User: A proline near the start of a helix stands out at this site on a winged helix DNA-binding domain-containing protein. How does my 66-residue minibinder meet it?

Target: MTEKQNSATEPADAHTEDEAIPHLGDSLARLEPELNNPTRLAIVSSLKNRDKAEFKLLRDSLGVSDSVLSRHITALEKAGMVEVKKGYVGKRPRTWVSISKDGNNRLDAHIQALRELAGA

Starting binder: DREDTRILLRMLALYFRAARRGSPAADRELKALAKRYRGRNVVPAVGILFRLFLGDDRYADDFRPV

Predicted structure:
Amino acid sequence: MTEKQNSATEPADAHTEDEAIPHLGDSLARLEPELNNPTRLAIVSSLKNRDKAEFKLLRDSLGVSDSVLSRHITALEKAGMVEVKKGYVGKRPRTWVSISKDGNNRLDAHIQALRELAGA
Amino acid sequence: DREDTRILLRMLALYFRAARRGSPAADRELKALAKRYRGRNVVPAVGILFRLFLGDDRYADDFRPV
């Protein structure tokens, strides 16, 4: 079975530990604060499988303004989840964004927490 | 925004239940939430997560921007 829970014949007493009883407050505490913002989650998610993306590509893909995107990128950079490189093509300034190693690990952990909370 | 966070988490919980076989109710509720919250940025943002991170385009029409 490619999905491991289809063949479970043992009723999983999934939380035999007292501290493993989930509820909404515990669910929120397990999540990355910066990734609770939907736009920031989408930014980091779109970078997961790319070396980098140009700022204008992210802006156009998300359908947001320069100032809105800039604010989210700055918050993610400050949190250490993305890296920003600035440069030029000819005389035109260009900005590239990539997911950091820390951001990649924190995104994976965030999604894993959501899978566990949903019982997946 | 706390309300957008709550909506996001609810949508993702429903998605993971719908992705597990045998939850047509979660699938229907997820689509209903996309319709209910149409116009909020959380909807197209979740659509991007489904397509680009999770590789799942089953909900592309439901989660399109307005």

Reply: All structures and outcomes here come from comparing computed models, not from measurement. That proline, target Pro38, touches binder Asp4 and Leu8 in helix 1, and Val42 and Ala45 in helix 3. Further along, helix 1 lies against target Leu114, Arg115 and Ala118, while helix 3 covers target Leu41, Ala42 and Ser46. Each candidate is compared with the parent sequence, meaning the best design so far.

User: What happens with binder Leu8 to Lys and Arg20 to Pro?

Reply: The pair is predicted to weaken binding. In the parent sequence, Leu8 rests on target Pro38 and Arg20 grazes target Ala120, but this candidate cannot be placed reliably. A buried charge or a proline disrupting helix 1 could be responsible.

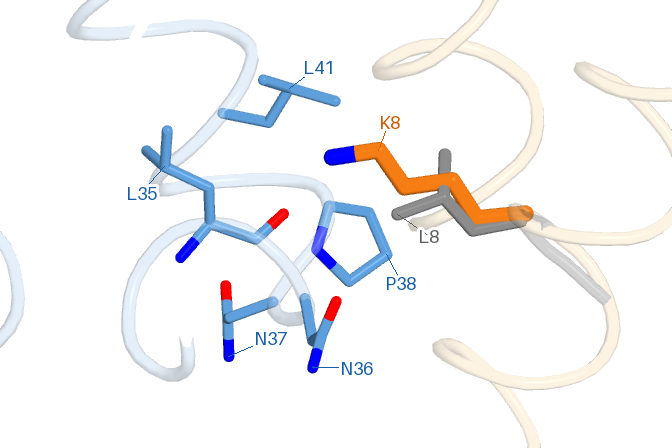
Leu8 to Lys, overlaid on the parent pose near target Asn36, Pro38 and Leu41, with the old side chain gray, the new one orange and target residues blue. Here and below, any dashes link polar atoms that lie close in one sampled model; some don't hold up in repeat predictions, and the text doesn't count them.

User: And Phe53 to Ala, in helix 3?

Reply: Computed binding goes up sharply. The ring lies against target Lys48, Leu107 and Ile111, whereas alanine sits on target Ser45. The pose shifts, so binder Leu49 also meets Ser45, the Leu52 backbone hydrogen-bonds to target Asn49, and Leu54 reaches target Ile111. Removing bulk probably lets the helix settle better. This candidate becomes the parent sequence.

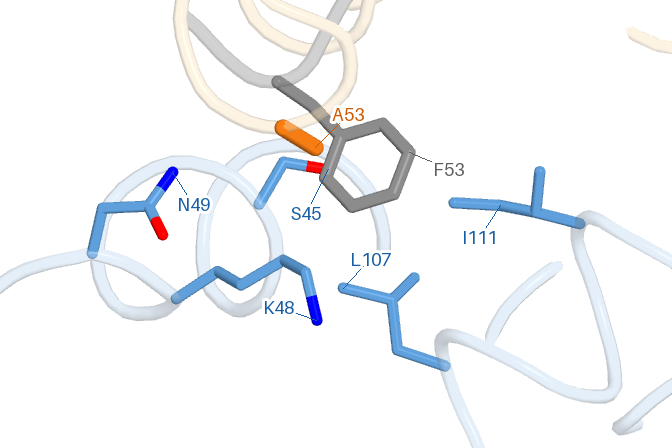
Phe53 to Ala, with target Ser45, Lys48, Asn49, Leu107 and Ile111.

User: What about Ile48 to Leu in the same helix?

Reply: The modelled interaction gets much weaker. Both side chains touch target Ala42, but leucine trades target Ser46 for Leu62. As they are equal in size and similarly hydrophobic, isoleucine's branch near the backbone may be what fits.

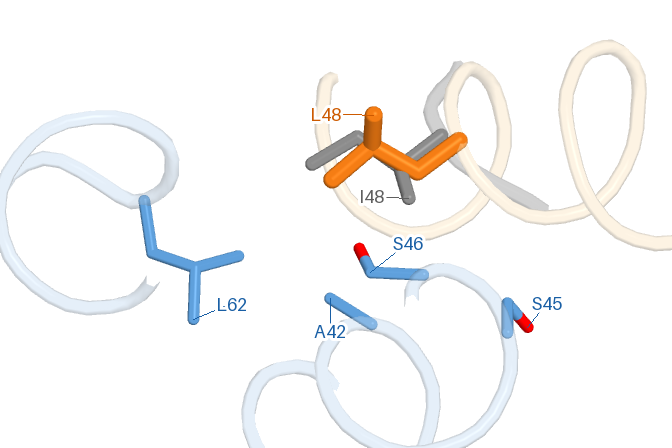
Ile48 to Leu, with target Ala42, Ser46 and Leu62.

User: How does Ile48 to Trp fare with Leu52 to Tyr?

Reply: Computed binding drops steeply. Tryptophan keeps target Ala42 and Ser46 and adds Ser61 and Leu62, while tyrosine preserves Leu52's contacts. Wider contact need not mean a better fit: the rings may crowd the interface, though neither is tested alone.

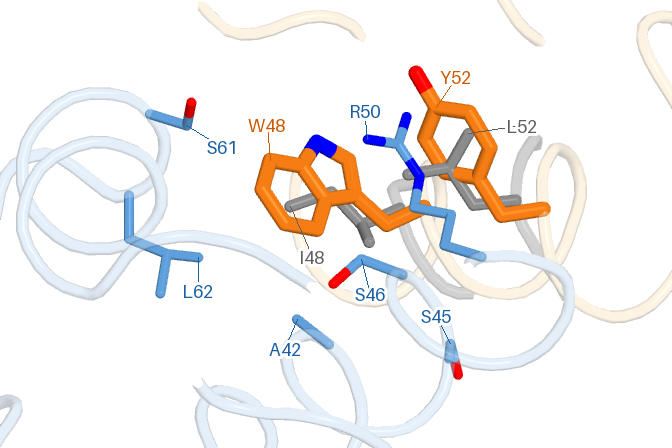
Ile48 to Trp and Leu52 to Tyr, with target Ala42, Ser46, Ser61 and Leu62.

User: And Asp4 to Phe with Ala45 to Met?

Reply: Together they are predicted to weaken binding greatly. Both original residues touch target Pro38, from different helices, and the candidate has no dependable bound arrangement. Two large hydrophobic groups may be too much around that proline.

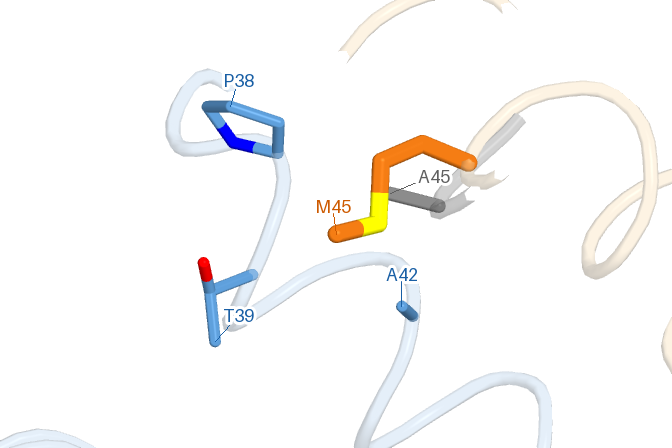
Ala45 to Met, with target Pro38, Thr39 and Ala42.

User: What does Ala45 to Gln do?

Reply: Computed binding stays about level. Glutamine keeps target Pro38, reaches target Ala42 and hydrogen-bonds to target Thr39, while binder Asp4 loses its Pro38 contact. The gains and loss may cancel, and the parent sequence stays as it is.

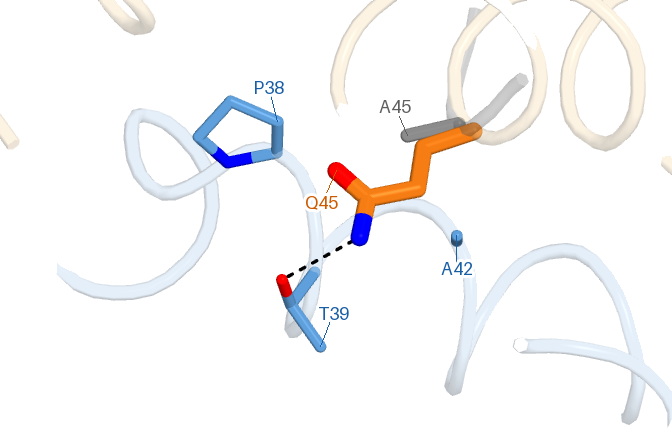
Ala45 to Gln, with target Pro38, Thr39 and Ala42.

User: What about Ala53 to Gly?

Reply: The modelled interaction becomes far weaker. Glycine only brushes target Ser45, and the binder loses both Leu52's bond to target Asn49 and Leu54's contact with target Ile111. Alanine's methyl probably fills a small space and steadies the helix without phenylalanine's bulk.

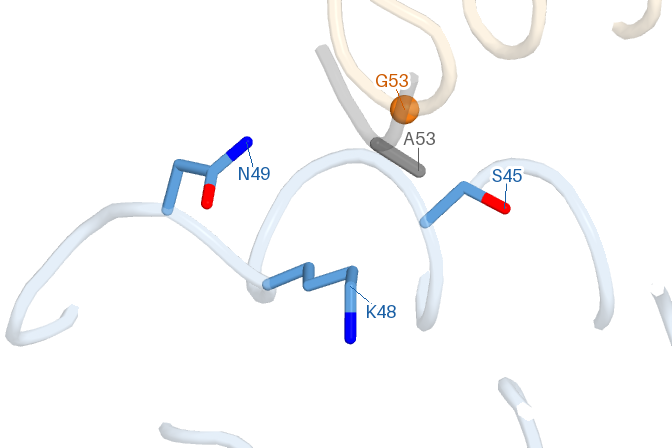
Ala53 to Gly, with target Ser45, Lys48 and Asn49.

User: And Ile48 to Glu?

Reply: This replacement is predicted to weaken binding severely. Isoleucine sits against target Ala42 and Ser46, whereas with glutamate no convincing complex forms. Burying a carboxylate there is probably costly.

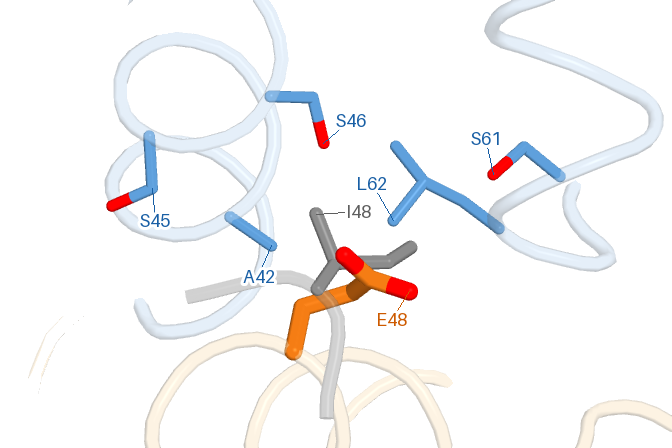
Ile48 to Glu, with target Ala42, Ser46 and Leu62.

User: How about Ile48 to His?

Reply: Computed binding goes down, though less steeply. Histidine keeps target Ala42, exchanges Ser46 for Leu62 and hydrogen-bonds to target Ser61. That bond may partly make up for losing isoleucine's shape.

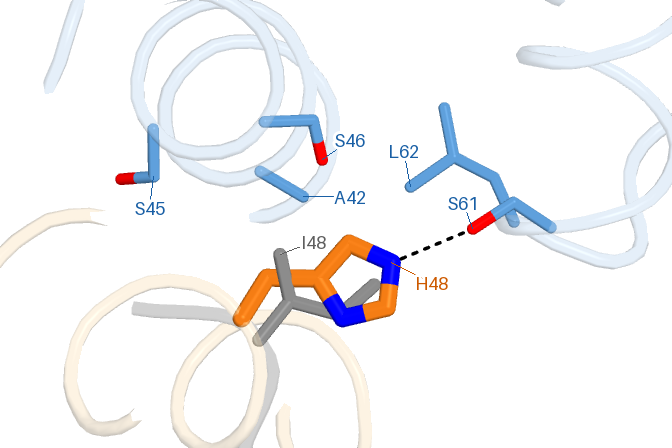
Ile48 to His, with target Ala42, Ser46, Ser61 and Leu62.

User: What comes of Arg20 to His together with Ala45 to Gln?

Reply: The modelled interaction gets stronger. Arg20 has no steady partner, but histidine lies against target Arg115 and hydrogen-bonds to it. Gln45 again bonds to target Thr39, and binder Arg21 gains target Ala120. Since Gln45 alone changes little, His20 probably supplies the gain, by itself or in combination, perhaps by removing a positive charge near Arg115. Both replacements enter the parent sequence.

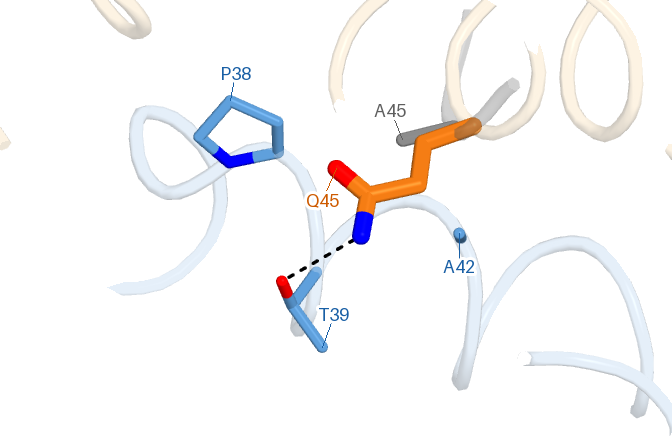
Ala45 to Gln, beside target Pro38, Thr39 and Ala42.

User: And Leu8 to Asn with Ile48 to Glu?

Reply: Computed binding falls a long way. Leu8 covers target Asn36, Pro38 and Leu41, and Ile48 covers target Ala42; with both made polar, the binder's position is uncertain. Glu48 is already damaging alone in the earlier parent sequence, so Asn8's share is unknown.

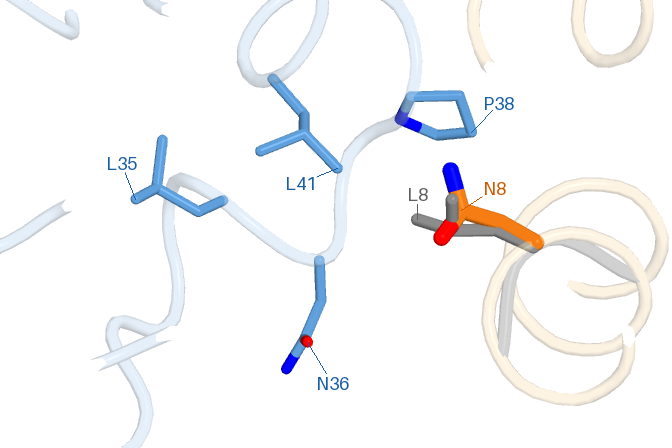
Leu8 to Asn, overlaid on the parent pose near target Asn36, Pro38 and Leu41.

User: What does Leu54 to Asp do?

Reply: It is predicted to weaken binding greatly. This helix 3 leucine touches target Ile111, and the aspartate candidate finds no reliable pose. A charge probably suits that hydrophobic neighbor poorly.

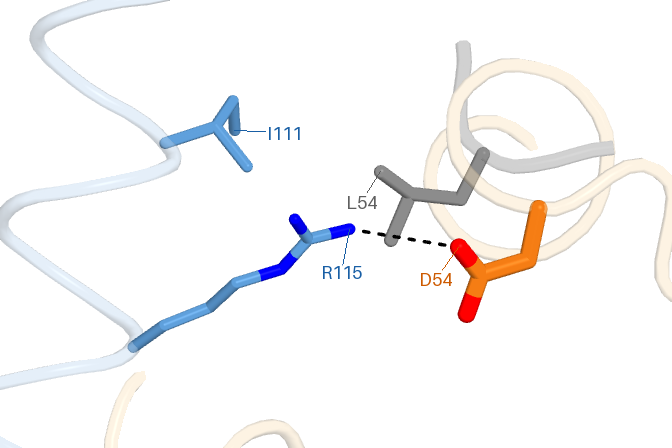
Leu54 to Asp, with target Ile111 and Arg115.

User: How about His20 to Asp?

Reply: The modelled interaction is essentially unchanged. A salt bridge to target Arg115 replaces the hydrogen bond. Binder Leu49 gains target Ile111 as Phe16 loses it, and Arg21 leaves target Ala120. Arg115 seems to accept either partner, and His20 stays.

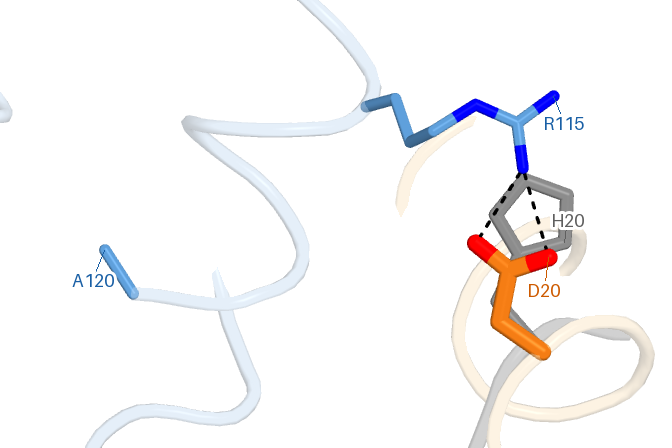
His20 to Asp, with target Arg115 and Ala120.

User: And Asp4 to Met with Thr5 to Leu?

Reply: Computed binding goes down sharply. Early in helix 1, Asp4 skims target Pro38 and Thr5 hydrogen-bonds to the backbone of target Asn36. The candidate has no trustworthy placement, possibly because this end needs polar groups, though the two effects cannot be separated.

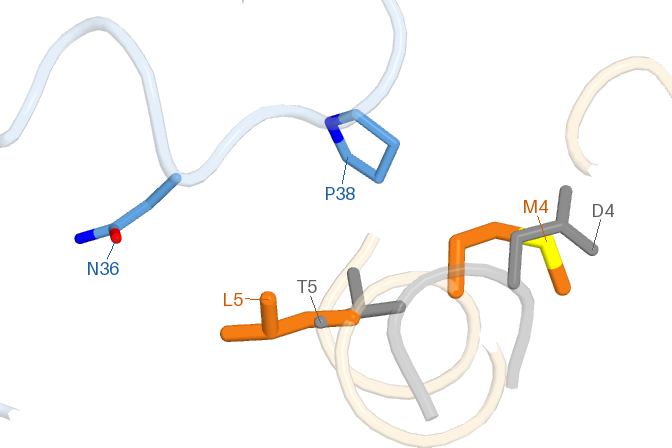
Asp4 to Met and Thr5 to Leu, with target Asn36 and Pro38.

User: What about Leu8 to Tyr with Phe16 to Met?

Reply: The modelled interaction gets much weaker. Leu8 nestles beside target Pro38, and Phe16 spans target Ile111, Leu114, Arg115 and Ala118. After the replacements, the pose is unresolved. Tyrosine may be too large, methionine may cover less than the ring, or both.

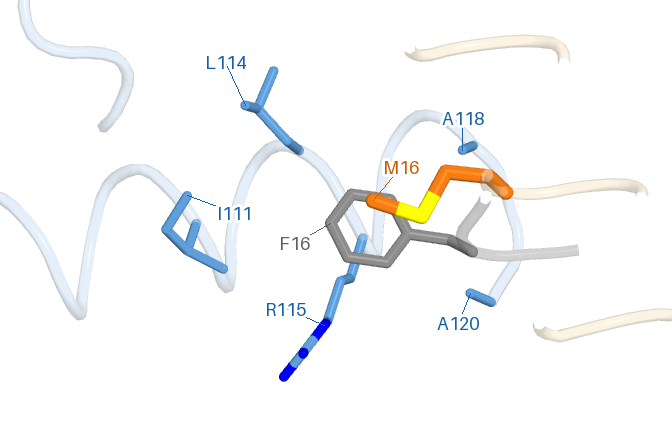
Phe16 to Met, with target Ile111, Leu114, Arg115 and Ala118.

User: How do Leu9 to Pro and Leu54 to Ala fare?

Reply: They are predicted to weaken binding severely. Leu9 lightly touches target Asn36 and Leu114, Leu54 meets target Ile111, and the candidate lacks a clear binding mode. Proline may distort helix 1, but the shorter side chain at 54 could also contribute.

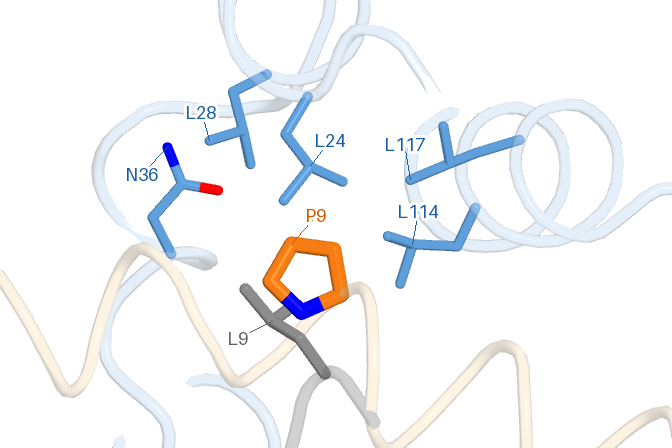
Leu9 to Pro, with target Leu24, Leu28, Asn36, Leu114 and Leu117.

User: And Leu52 to Glu?

Reply: Computed binding hardly moves. Glutamate keeps the contact with target Ser46 and the bond to target Asn49, which uses the binder's backbone. That may be why side chain identity matters little here. The parent sequence retains leucine.

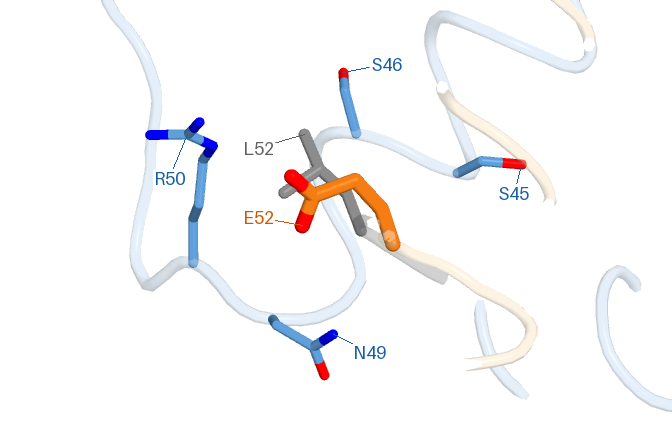
Leu52 to Glu, with target Ser45, Ser46, Asn49 and Arg50.

User: What does Leu49 to Val do?

Reply: It is predicted to strengthen binding. Leucine only grazes target Leu41, Ser45 and Ile111, while valine settles onto Leu41 and Ala42. Binder Asn41 and Gln45 gain hydrogen bonds to the backbones of target Gly63 and Leu62, respectively. The shorter side chain seems to reseat helix 3, outweighing the contacts that Gln45, Leu52 and Leu54 lose with target Pro38, Asn49 and Ile111. Val49 joins the parent sequence.

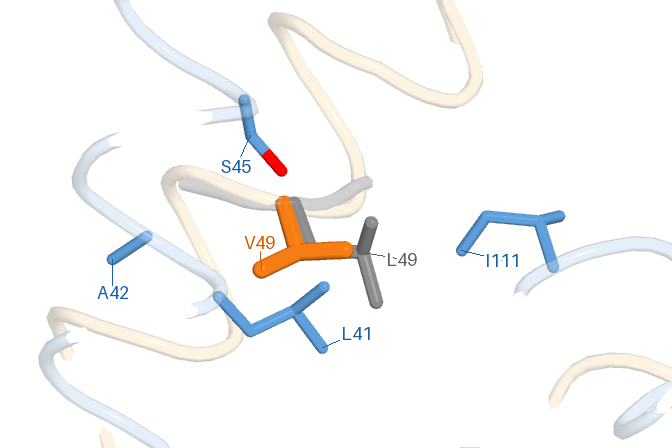
Leu49 to Val, with target Leu41, Ala42, Ser45 and Ile111.

User: How about Leu9 to Asn?

Reply: The modelled interaction stays about as strong. Asparagine turns a glancing contact with target Asn36 into a hydrogen bond, but binder Thr5 loses its own bond to that residue. This looks like an even trade, and Leu9 remains.

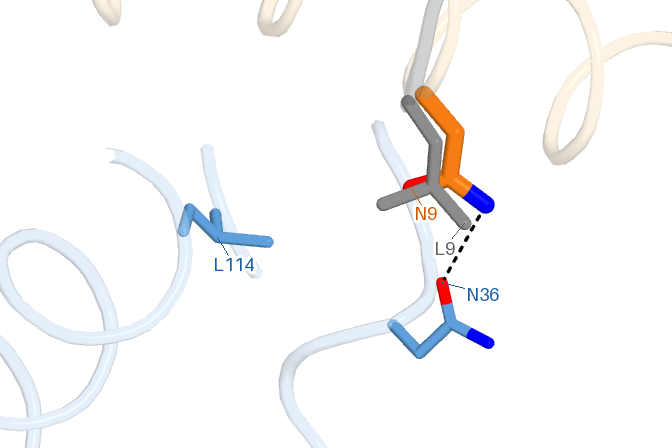
Leu9 to Asn, with target Asn36 and Leu114.

User: Which candidate is best overall?

Reply: The one combining Arg20 to His, Ala45 to Gln, Leu49 to Val and Phe53 to Ala. Its computed binding is far stronger than the starting binder's, and its interface is predicted with confidence.

Final binder: DREDTRILLRMLALYFRAAHRGSPAADRELKALAKRYRGRNVVPQVGIVFRLALGDDRYADDFRPV

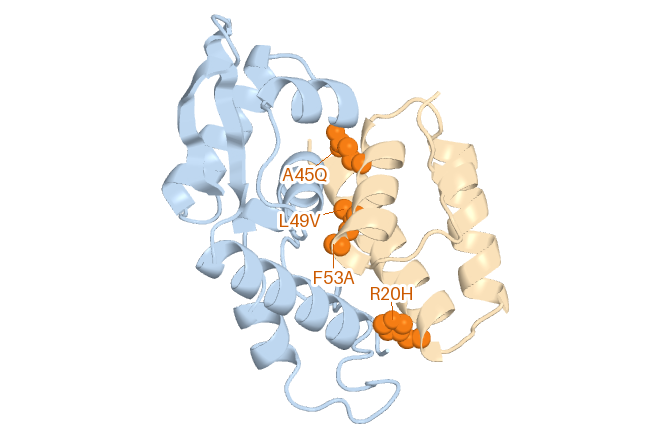
The whole final complex, with the target pale blue, the binder pale orange and side chains that differ from the start as orange spheres.

User: So what does this target want from a binder?

Reply: On binder helix 3, the predictions favor compact hydrophobic side chains: Ile48 on target Ala42, Val49 on target Leu41 and Ala42, and Ala53 on target Ser45. Gln45 adds hydrogen bonds, though it brings no gain alone, and position 52 accepts leucine or glutamate.

On helix 1, they favor histidine or aspartate at 20, facing target Arg115. They also support keeping Thr5 at target Asn36, Leu8 at target Pro38 and Phe16 across the helix bearing target Leu114, although those three are only changed in pairs.

The predictions argue against phenylalanine or glycine at binder position 53, aspartate at 54, and even a close substitute for Ile48. Less certainly, they also warn against prolines in helix 1 and added hydrophobic bulk around target Pro38.